# Side-chain substitutions in a minibinder against a pentapeptide repeat protein

The starting design is an 88-residue minibinder that lays two helices against the C-terminal region of its target, a pentapeptide repeat-containing protein from Burkholderiales.

Target sequence, possibly a single domain: MDAHLRGMSFRKQKLEQLDFSEADLSGCDFREAVFEGGSLRNAHLKLARFEGADLREVDLGGLRLANAAQFKGATISHRQAASLVEELGLRVV

Starting design: SSSEFKKIAETLREIAEKVKNGEIKMSEEDFLIVMALVISALKREAKKNPEAKKASEFLEKDYKNFKEVVKKKNGDDGDEDFDIEFLA

This is the structural model for those sequences.
Amino acid sequence: MDAHLRGMSFRKQKLEQLDFSEADLSGCDFREAVFEGGSLRNAHLKLARFEGADLREVDLGGLRLANAAQFKGATISHRQAASLVEELGLRVV
Amino acid sequence: SSSEFKKIAETLREIAEKVKNGEIKMSEEDFLIVMALVISALKREAKKNPEAKKASEFLEKDYKNFKEVVKKKNGDDGDEDFDIEFLA
């Protein structure tokens, strides 16, 4: 992981097809960013901010229930919402 | 598809019950955020899909009930209130 990305600001940026998979993005500011494709799959997002971000087109690697609160205030798609609950709730009886 | 929306709402309802009764070790405040994210996504789809509208309405009712449970446990009405309308 490339440590020089931690804490960087991408606020209000259009992020086109950026592959951040497995990157260390801890503390990054993504508020109001628009992700146009790309990937955040398995990225380290501790303390990152996503309020106002548009995440509908980015690959989240299956949004997990345990860390979905990380994306407070963001816009997600219904498919991302489905992935969220399917990954953690598929065996609910 | 429309079955996807129903499944989303039903699964979150079941998880909410497990969070309330301690079967899932998760912050109730964090789960409120999760519910708000999903409701916002469903409301966006509701503009063009009646099943998404039904799902968002059912989940919103569950959200309000769960939020009241969280408030009673904490005795706190702090500013962590996540406004679903803000996301729409």
């Amino acid at each position: 992981m490339d440590a020089h990305l931690r804490g960087m600001s991408f606020r209000k940026q259009k992020l086109e097809q950026l592959d951040f998979s497995e990157a260390d993005l801890s503390g990054c500011d993504f508020r109001e960013a628009v992700f146009e494709g790309g990937s955040l799959r398995n990225a380290h997002l501790k303390l990152a901010r996503f309020e106002g971000a548009d995440l509908r087109e980015v690959d989240l690697g299956g949004l997990r229930l345990a860390n979905a609160a990380q994306f407070k205030g963001a816009t997600i798609s219904h498919r991302q919402a489905a992935s969220l609950v399917e990954e953690l709730g598929l065996r609910v009886v | 598809s429309s079955s996807e929306f129903k499944k989303i709402a039903e699964t979150l309802r079941e998880i909410a019950e497990k969070v309330k009764n301690g079967e899932i070790k998760m912050s109730e405040e964090d789960f409120l955020i999760v519910m708000a994210l999903v409701i916002s996504a469903l409301k966006r789809e509701a503009k063009k899909n009646p099943e998404a509208k039904k799902a968002s309405e059912f989940l919103e009712k569950d959200y309000k009930n769960f939020k009241e449970v969280v408030k009673k446990k904490n005795g706190d009405d702090g500013d962590e209130d996540f406004d679903i309308e803000f996301l729409a």

On the binder's first helix, Phe5 meets target His78, while Ile8, Thr11 and Leu12 gather around target Val85. The second helix crosses target Leu65, Ala69, Phe71 and Ile76, then presents Arg44 and Glu45 to target Arg56 and His78, respectively.

All structures here are modelled, so every effect on binding is a prediction rather than a measurement. Each step alters the parent, meaning the best binder design so far.

## 1. K18M and E45N

Together, K18M and E45N greatly weaken the predicted interaction, and no reliable pose emerges. In the parent, Lys18 on helix 1 only grazes target Val92, whereas Glu45 hydrogen-bonds to target His78. A shorter, neutral asparagine may lose that bond, although either substitution could be responsible.

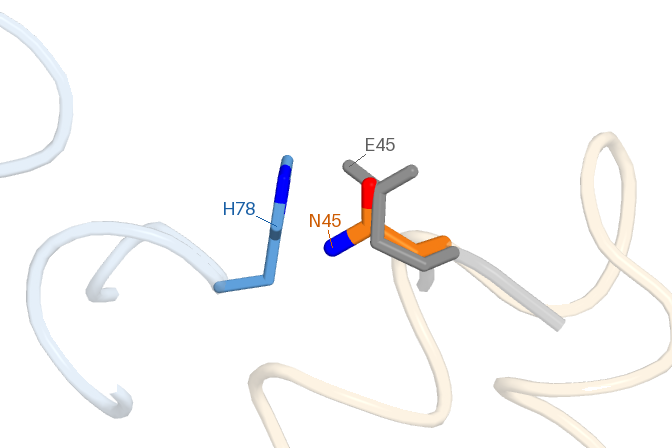
E45N laid onto the parent's pose near target His78, with the old side chain gray, the new one orange and target residues blue. Only one of the repeated predictions is pictured each time, with dashes for its possible hydrogen bonds; a bond that most other predictions lack is treated as absent in the text.

## 2. F5V and F31Q

Against the parent, the F5V and F31Q variant loses heavily on predicted affinity and cannot be placed with confidence. Binder Phe5 normally rests on target His78, and Phe31, on helix 2, on target Leu65. Shrinking one side chain and making the other polar plausibly removes useful hydrophobic packing.

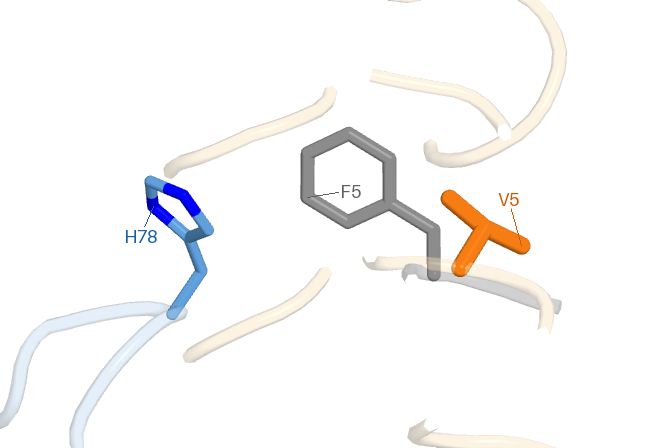
F5V laid onto the parent's pose beside target His78.

## 3. R44E

Once R44E is introduced, the design is predicted to bind far more tightly. Binder Arg44 packs against target Thr75 but sits near the positively charged target Arg56. Glutamate turns that likely repulsion into a salt bridge, which apparently outweighs losing the Thr75 contact and that of binder Phe82 with target Lys72. R44E is carried forward.

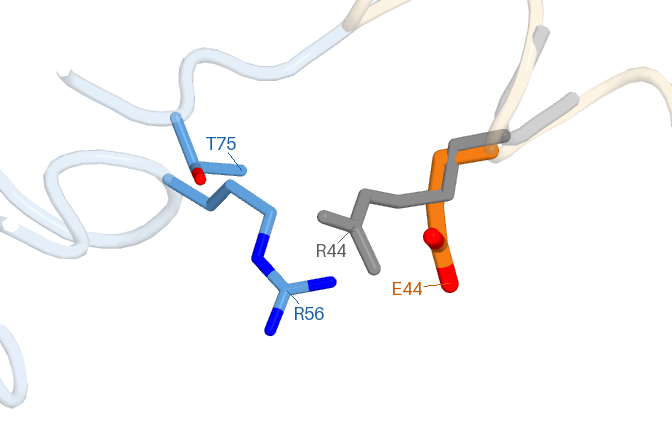
R44E with target Arg56 and Thr75.

## 4. I24L

The I24L substitution leaves the predicted interaction essentially alone. In the loop between the binder's first two helices, Ile24 skims target Leu88, while leucine settles against target Val92. This looks like an even exchange of peripheral hydrophobic contacts, and the parent is retained.

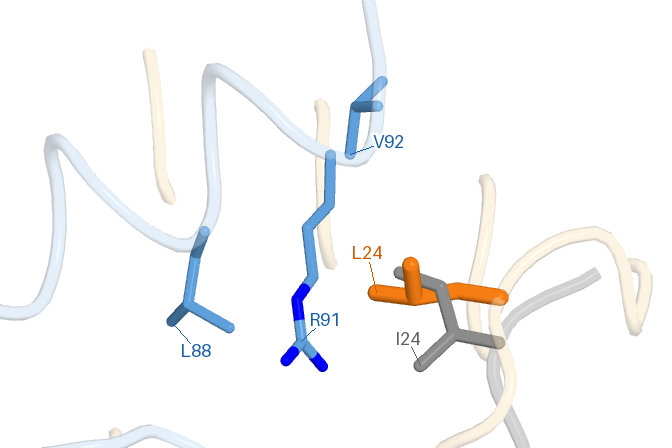
I24L with target Leu88, Arg91 and Val92.

## 5. L12W and D30V

The L12W and D30V variant falls far behind the parent on computed affinity, with no dependable pose. The parent's Leu12 and Asp30 only brush target Val85 and Ala69, respectively, so lost contacts explain little. Tryptophan may crowd its surroundings, or β-branched valine may destabilize helix 2.

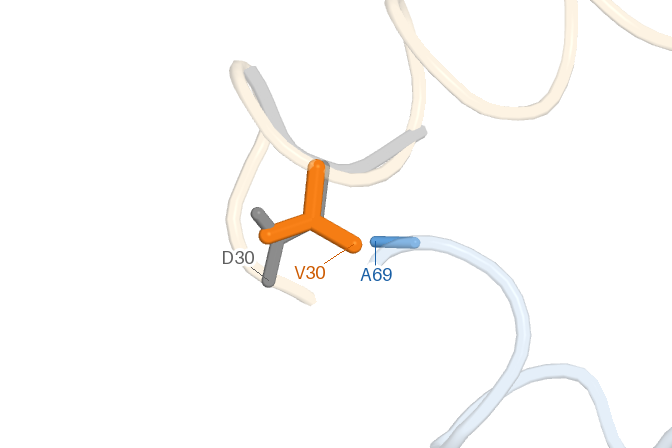
D30V laid onto the parent's pose near target Ala69.

## 6. I24L and S40N

With I24L and S40N, the design becomes a tighter binder in the model, and both are kept. Binder residue 24 still only grazes target Leu88, and residue 40, on helix 2, makes no lasting target contact before or after. Since I24L alone is neutral, the gain probably comes from Asn40 or the combination, but the contacts do not explain it.

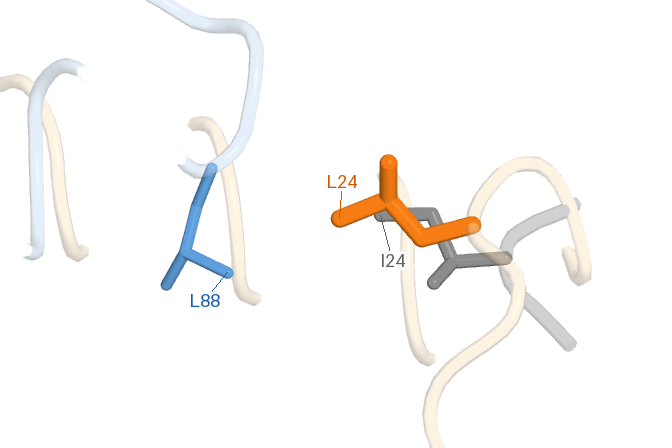
I24L beside target Leu88.

## 7. E4L and D76G

Pairing E4L with D76G makes little difference to predicted binding, and neither is kept. On helix 1, Leu4 skims target His78, as Glu4 does, and also target Ala82. Binder loop residue 76 remains without a steady partner. Although binder Val38 gains packing against target Val85, both substituted positions seem peripheral.

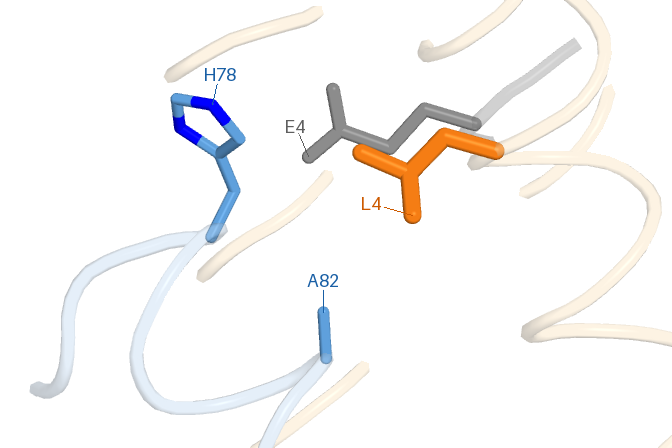
E4L with target His78 and Ala82.

## 8. K7M and D79Y

The K7M and D79Y variant roughly ties with the parent on predicted affinity and is set aside. Lys7 on helix 1 hardly reaches target Val93, whereas methionine lies against target Ala82 and Glu86. Binder Glu4 also gains contact with that alanine, while binder loop residue 79 stays unengaged. Extra packing at this edge appears to offer little.

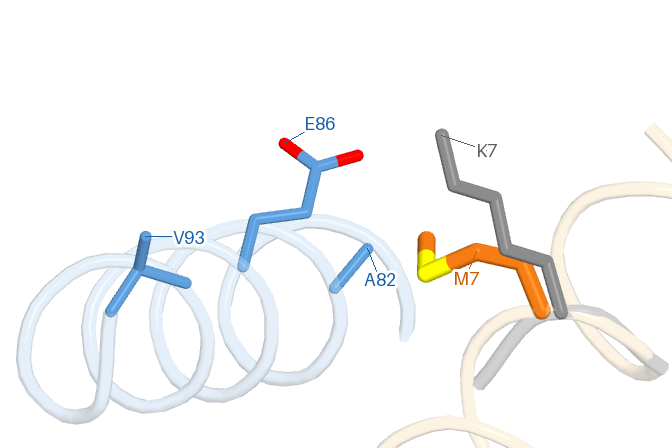
K7M with target Ala82, Glu86 and Val93.

## 9. I15Q and L37W

Once I15Q and L37W are introduced, the design is expected to bind far more weakly. On helix 1, Gln15 keeps target Leu88 but trades packing against target Val85 for a hydrogen bond to its backbone. On helix 2, Trp37 retains leucine's contacts with target Phe71, Ala74 and Ile76, adds target Leu55, Leu63 and Leu84, and hydrogen-bonds to the Ala74 backbone. Crowding by the indole, or the cost of burying a polar amide, may outweigh these additions.

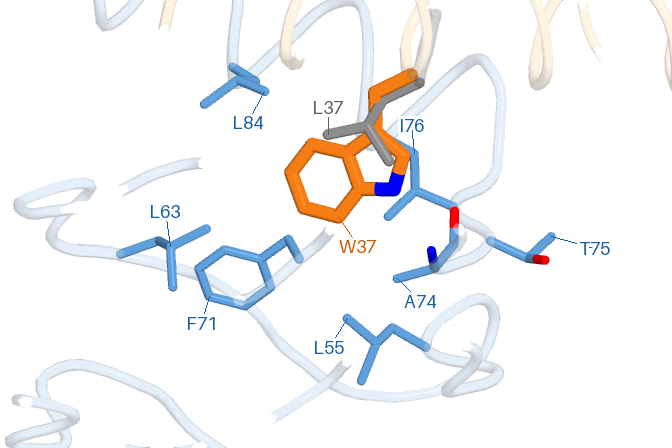
L37W among target Leu55, Leu63, Phe71, Ala74, Ile76 and Leu84.

## 10. E4Q and D30L

The combination of E4Q and D30L sharply weakens the modelled interaction, leaving the pose uncertain. In the parent, Glu4 scarcely meets target His78, while Asp30 rests on target Ala68. Position 4 tolerates leucine in step 7, so suspicion falls on the loss of aspartate, though this is not isolated.

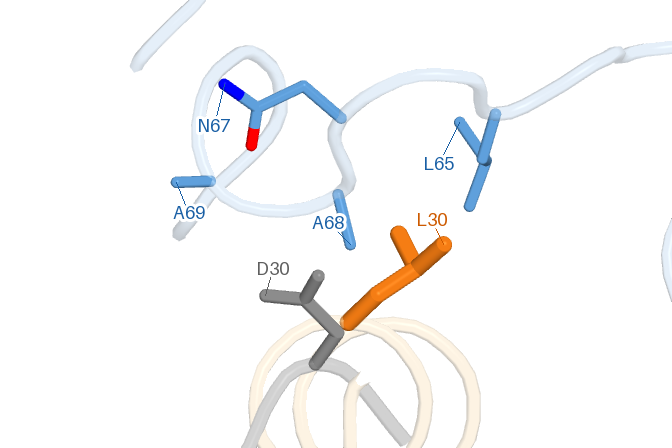
D30L laid onto the parent's pose near target Leu65, Asn67, Ala68 and Ala69.

## 11. I15V and E44R

Against the parent, the I15V and E44R variant wins on predicted affinity, and both are carried forward, undoing step 3. The smaller binder Val15 keeps target Leu88 but releases target Val85, which binder Val38 now contacts. The parent's Glu44 by now only grazes target Arg56, so there may be little attraction left to lose. Arginine brings back the like-charge pairing, but packs against target Thr75 and hydrogen-bonds to the backbone of target Ile76. Neither substitution can be credited alone.

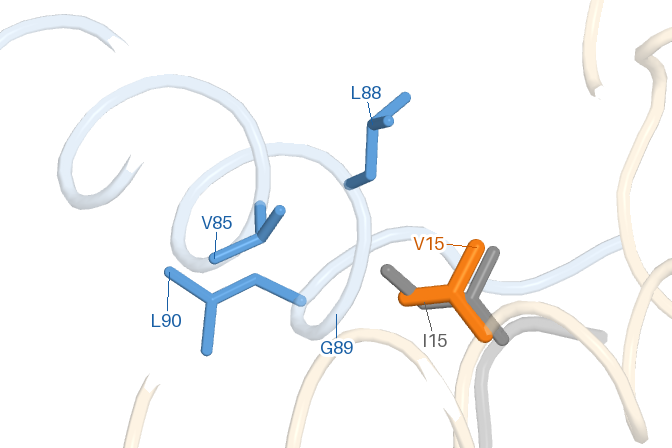
I15V with target Val85, Leu88, Gly89 and Leu90.

## 12. D30S and E45K

With D30S and E45K, predicted binding becomes much weaker, and no convincing pose is found. The parent's Asp30 touches target Ala68, and its Glu45 hydrogen-bonds to target His78. Lysine reverses the charge and cannot accept a hydrogen bond, a plausible cause, although serine may contribute.

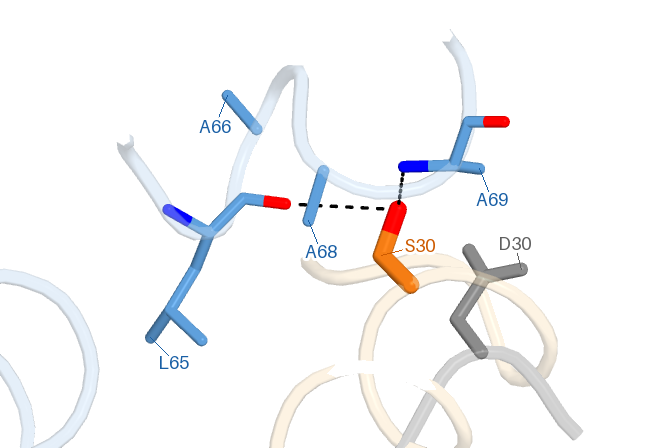
D30S with target Leu65, Ala66, Ala68 and Ala69.

## 13. K18Y and L24F

Introducing K18Y and L24F leaves computed binding about level, so the parent stands. Binder Lys18 hydrogen-bonds to the backbone of target Gly89 and Arg91, whereas tyrosine leans on target Val92. Binder Phe24 keeps leucine's contact with target Arg91 and adds target Leu88 and Val92. Helix 1 also gains packing elsewhere, but these gains may merely offset the lost hydrogen bonds.

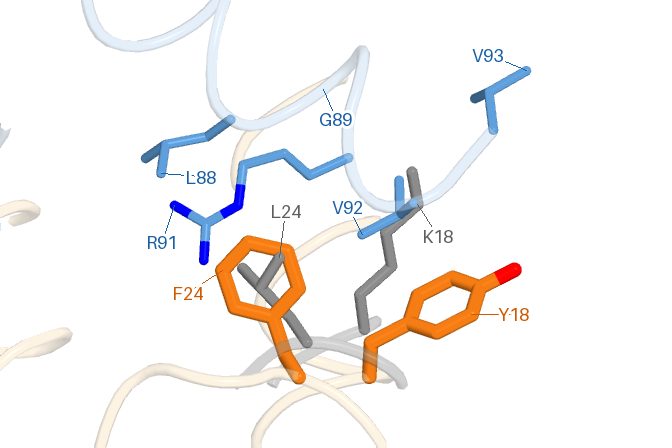
L24F and K18Y with target Leu88, Gly89, Arg91, Val92 and Val93.

## 14. D30E

The D30E variant loses to the parent on predicted affinity. One extra methylene moves this residue's contact from target Ala68 to Ala69. Binder Ile33 also loses target Ala68, and binder Leu37 exchanges target Ala74 and Ile76 for Phe71. Since charge is unchanged, side-chain geometry here seems to influence how helix 2 sits.

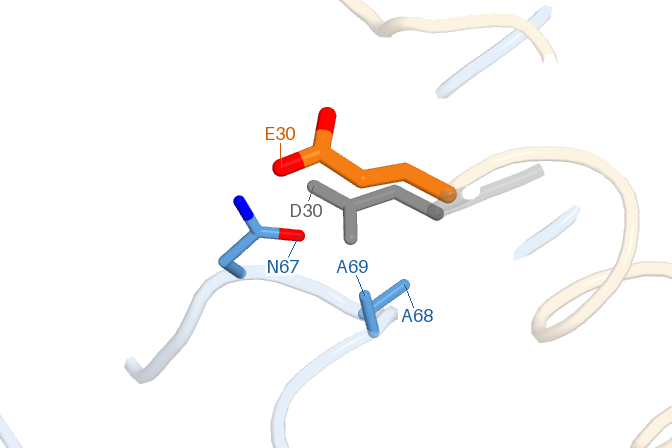
D30E with target Asn67, Ala68 and Ala69.

## 15. V15I and E45D

After V15I and E45D, the design is a weaker binder in the model. The two positions keep their partners, target Leu88 and His78, including the hydrogen bond. Binder Arg44 gains packing against target Arg56, but binder Asp30 and Ile33 lose target Ala68, and binder Leu37 loses target Ile76. The shorter acid or the larger isoleucine may shift helix 2.

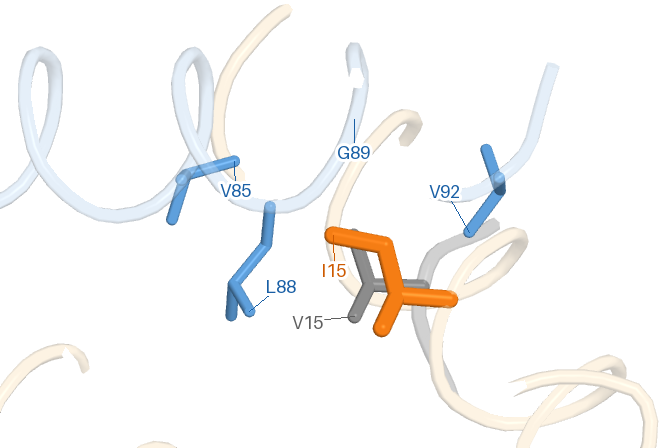
V15I with target Val85, Leu88, Gly89 and Val92.

## 16. A41L

On its own, A41L severely weakens the predicted interaction and yields no trustworthy pose. Ala41 on helix 2 sits directly against target Ile76. Where a methyl group already makes contact, leucine probably holds the two surfaces apart.

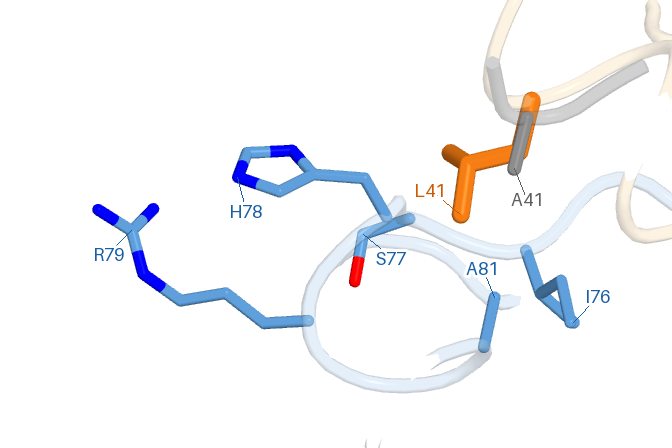
A41L laid onto the parent's pose near target Ile76, Ser77, His78 and Ala81.

## 17. I33E and R44H

The I33E and R44H variant trails the parent on predicted affinity. Ile33 on helix 2 covers target Ala68, Ala69 and Lys72, whereas glutamate keeps only the lysine, forming a salt bridge. Binder His44 retains target Thr75 but lacks the backbone hydrogen bond. Among other shifts, binder Leu37 leaves target Ala74 and Ile76 for Ala68. The new ion pair apparently cannot repay these losses.

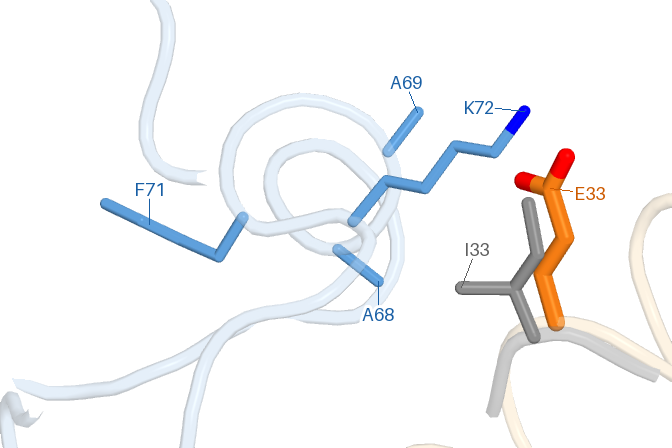
I33E with target Ala68, Ala69, Phe71 and Lys72.

## 18. V38R

Once V38R is introduced, the design is predicted to bind far more weakly and has no well-defined placement. Val38 on helix 2 fits against target Ala81 and Val85. This nonpolar patch probably offers neither room for arginine nor compensation for burying its charge.

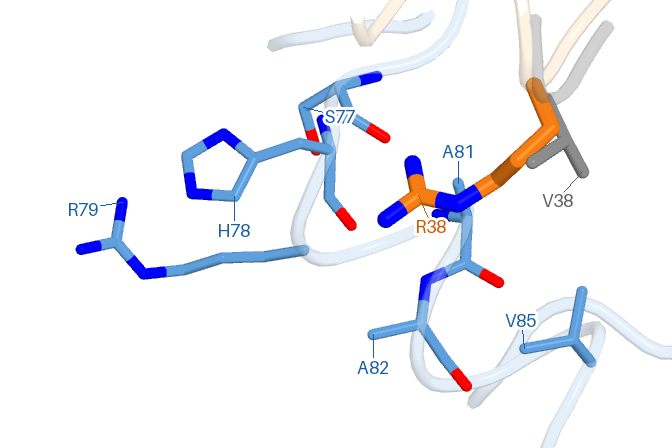
V38R laid onto the parent's pose near target His78, Ala81, Ala82 and Val85.

## The resulting design and the target's preferences

The best design is that of step 11, which carries I15V, I24L and S40N and is predicted to bind far better than the start.

Final sequence: SSSEFKKIAETLREVAEKVKNGELKMSEEDFLIVMALVINALKREAKKNPEAKKASEFLEKDYKNFKEVVKKKNGDDGDEDFDIEFLA

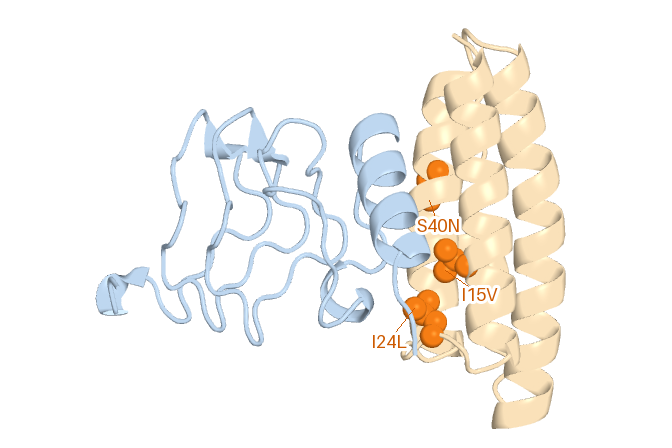
The final complex, with the target pale blue, the binder pale orange and side chains that differ from the start as orange spheres.

The predictions favor a hydrophobic face built from modestly sized side chains. The clearest evidence supports a small residue at binder position 41, against target Ile76, and a compact nonpolar one at 38, against target Ala81 and Val85. Binder Phe5, Leu12, Val15, Ile33 and Leu37 extend this face, although their evidence comes from paired substitutions.

Around that face, the models favor binder Asp30 beside target Ala68 and binder Glu45 hydrogen-bonded to target His78. Binder position 44 seems to depend on context: glutamate helps when it pairs with target Arg56, yet the best design has arginine bonded to the target backbone. Binder Asn40, alongside Leu24, is favored without an evident contact.

The changes to avoid, by these predictions, are added bulk or charge in the hydrophobic centre and replacement of the binder's acids at 30 and 45. Extra packing at binder positions 7, 18 and 24 brings no clear predicted benefit, suggesting that this target rewards a well-seated second helix more than additional contacts at the rim.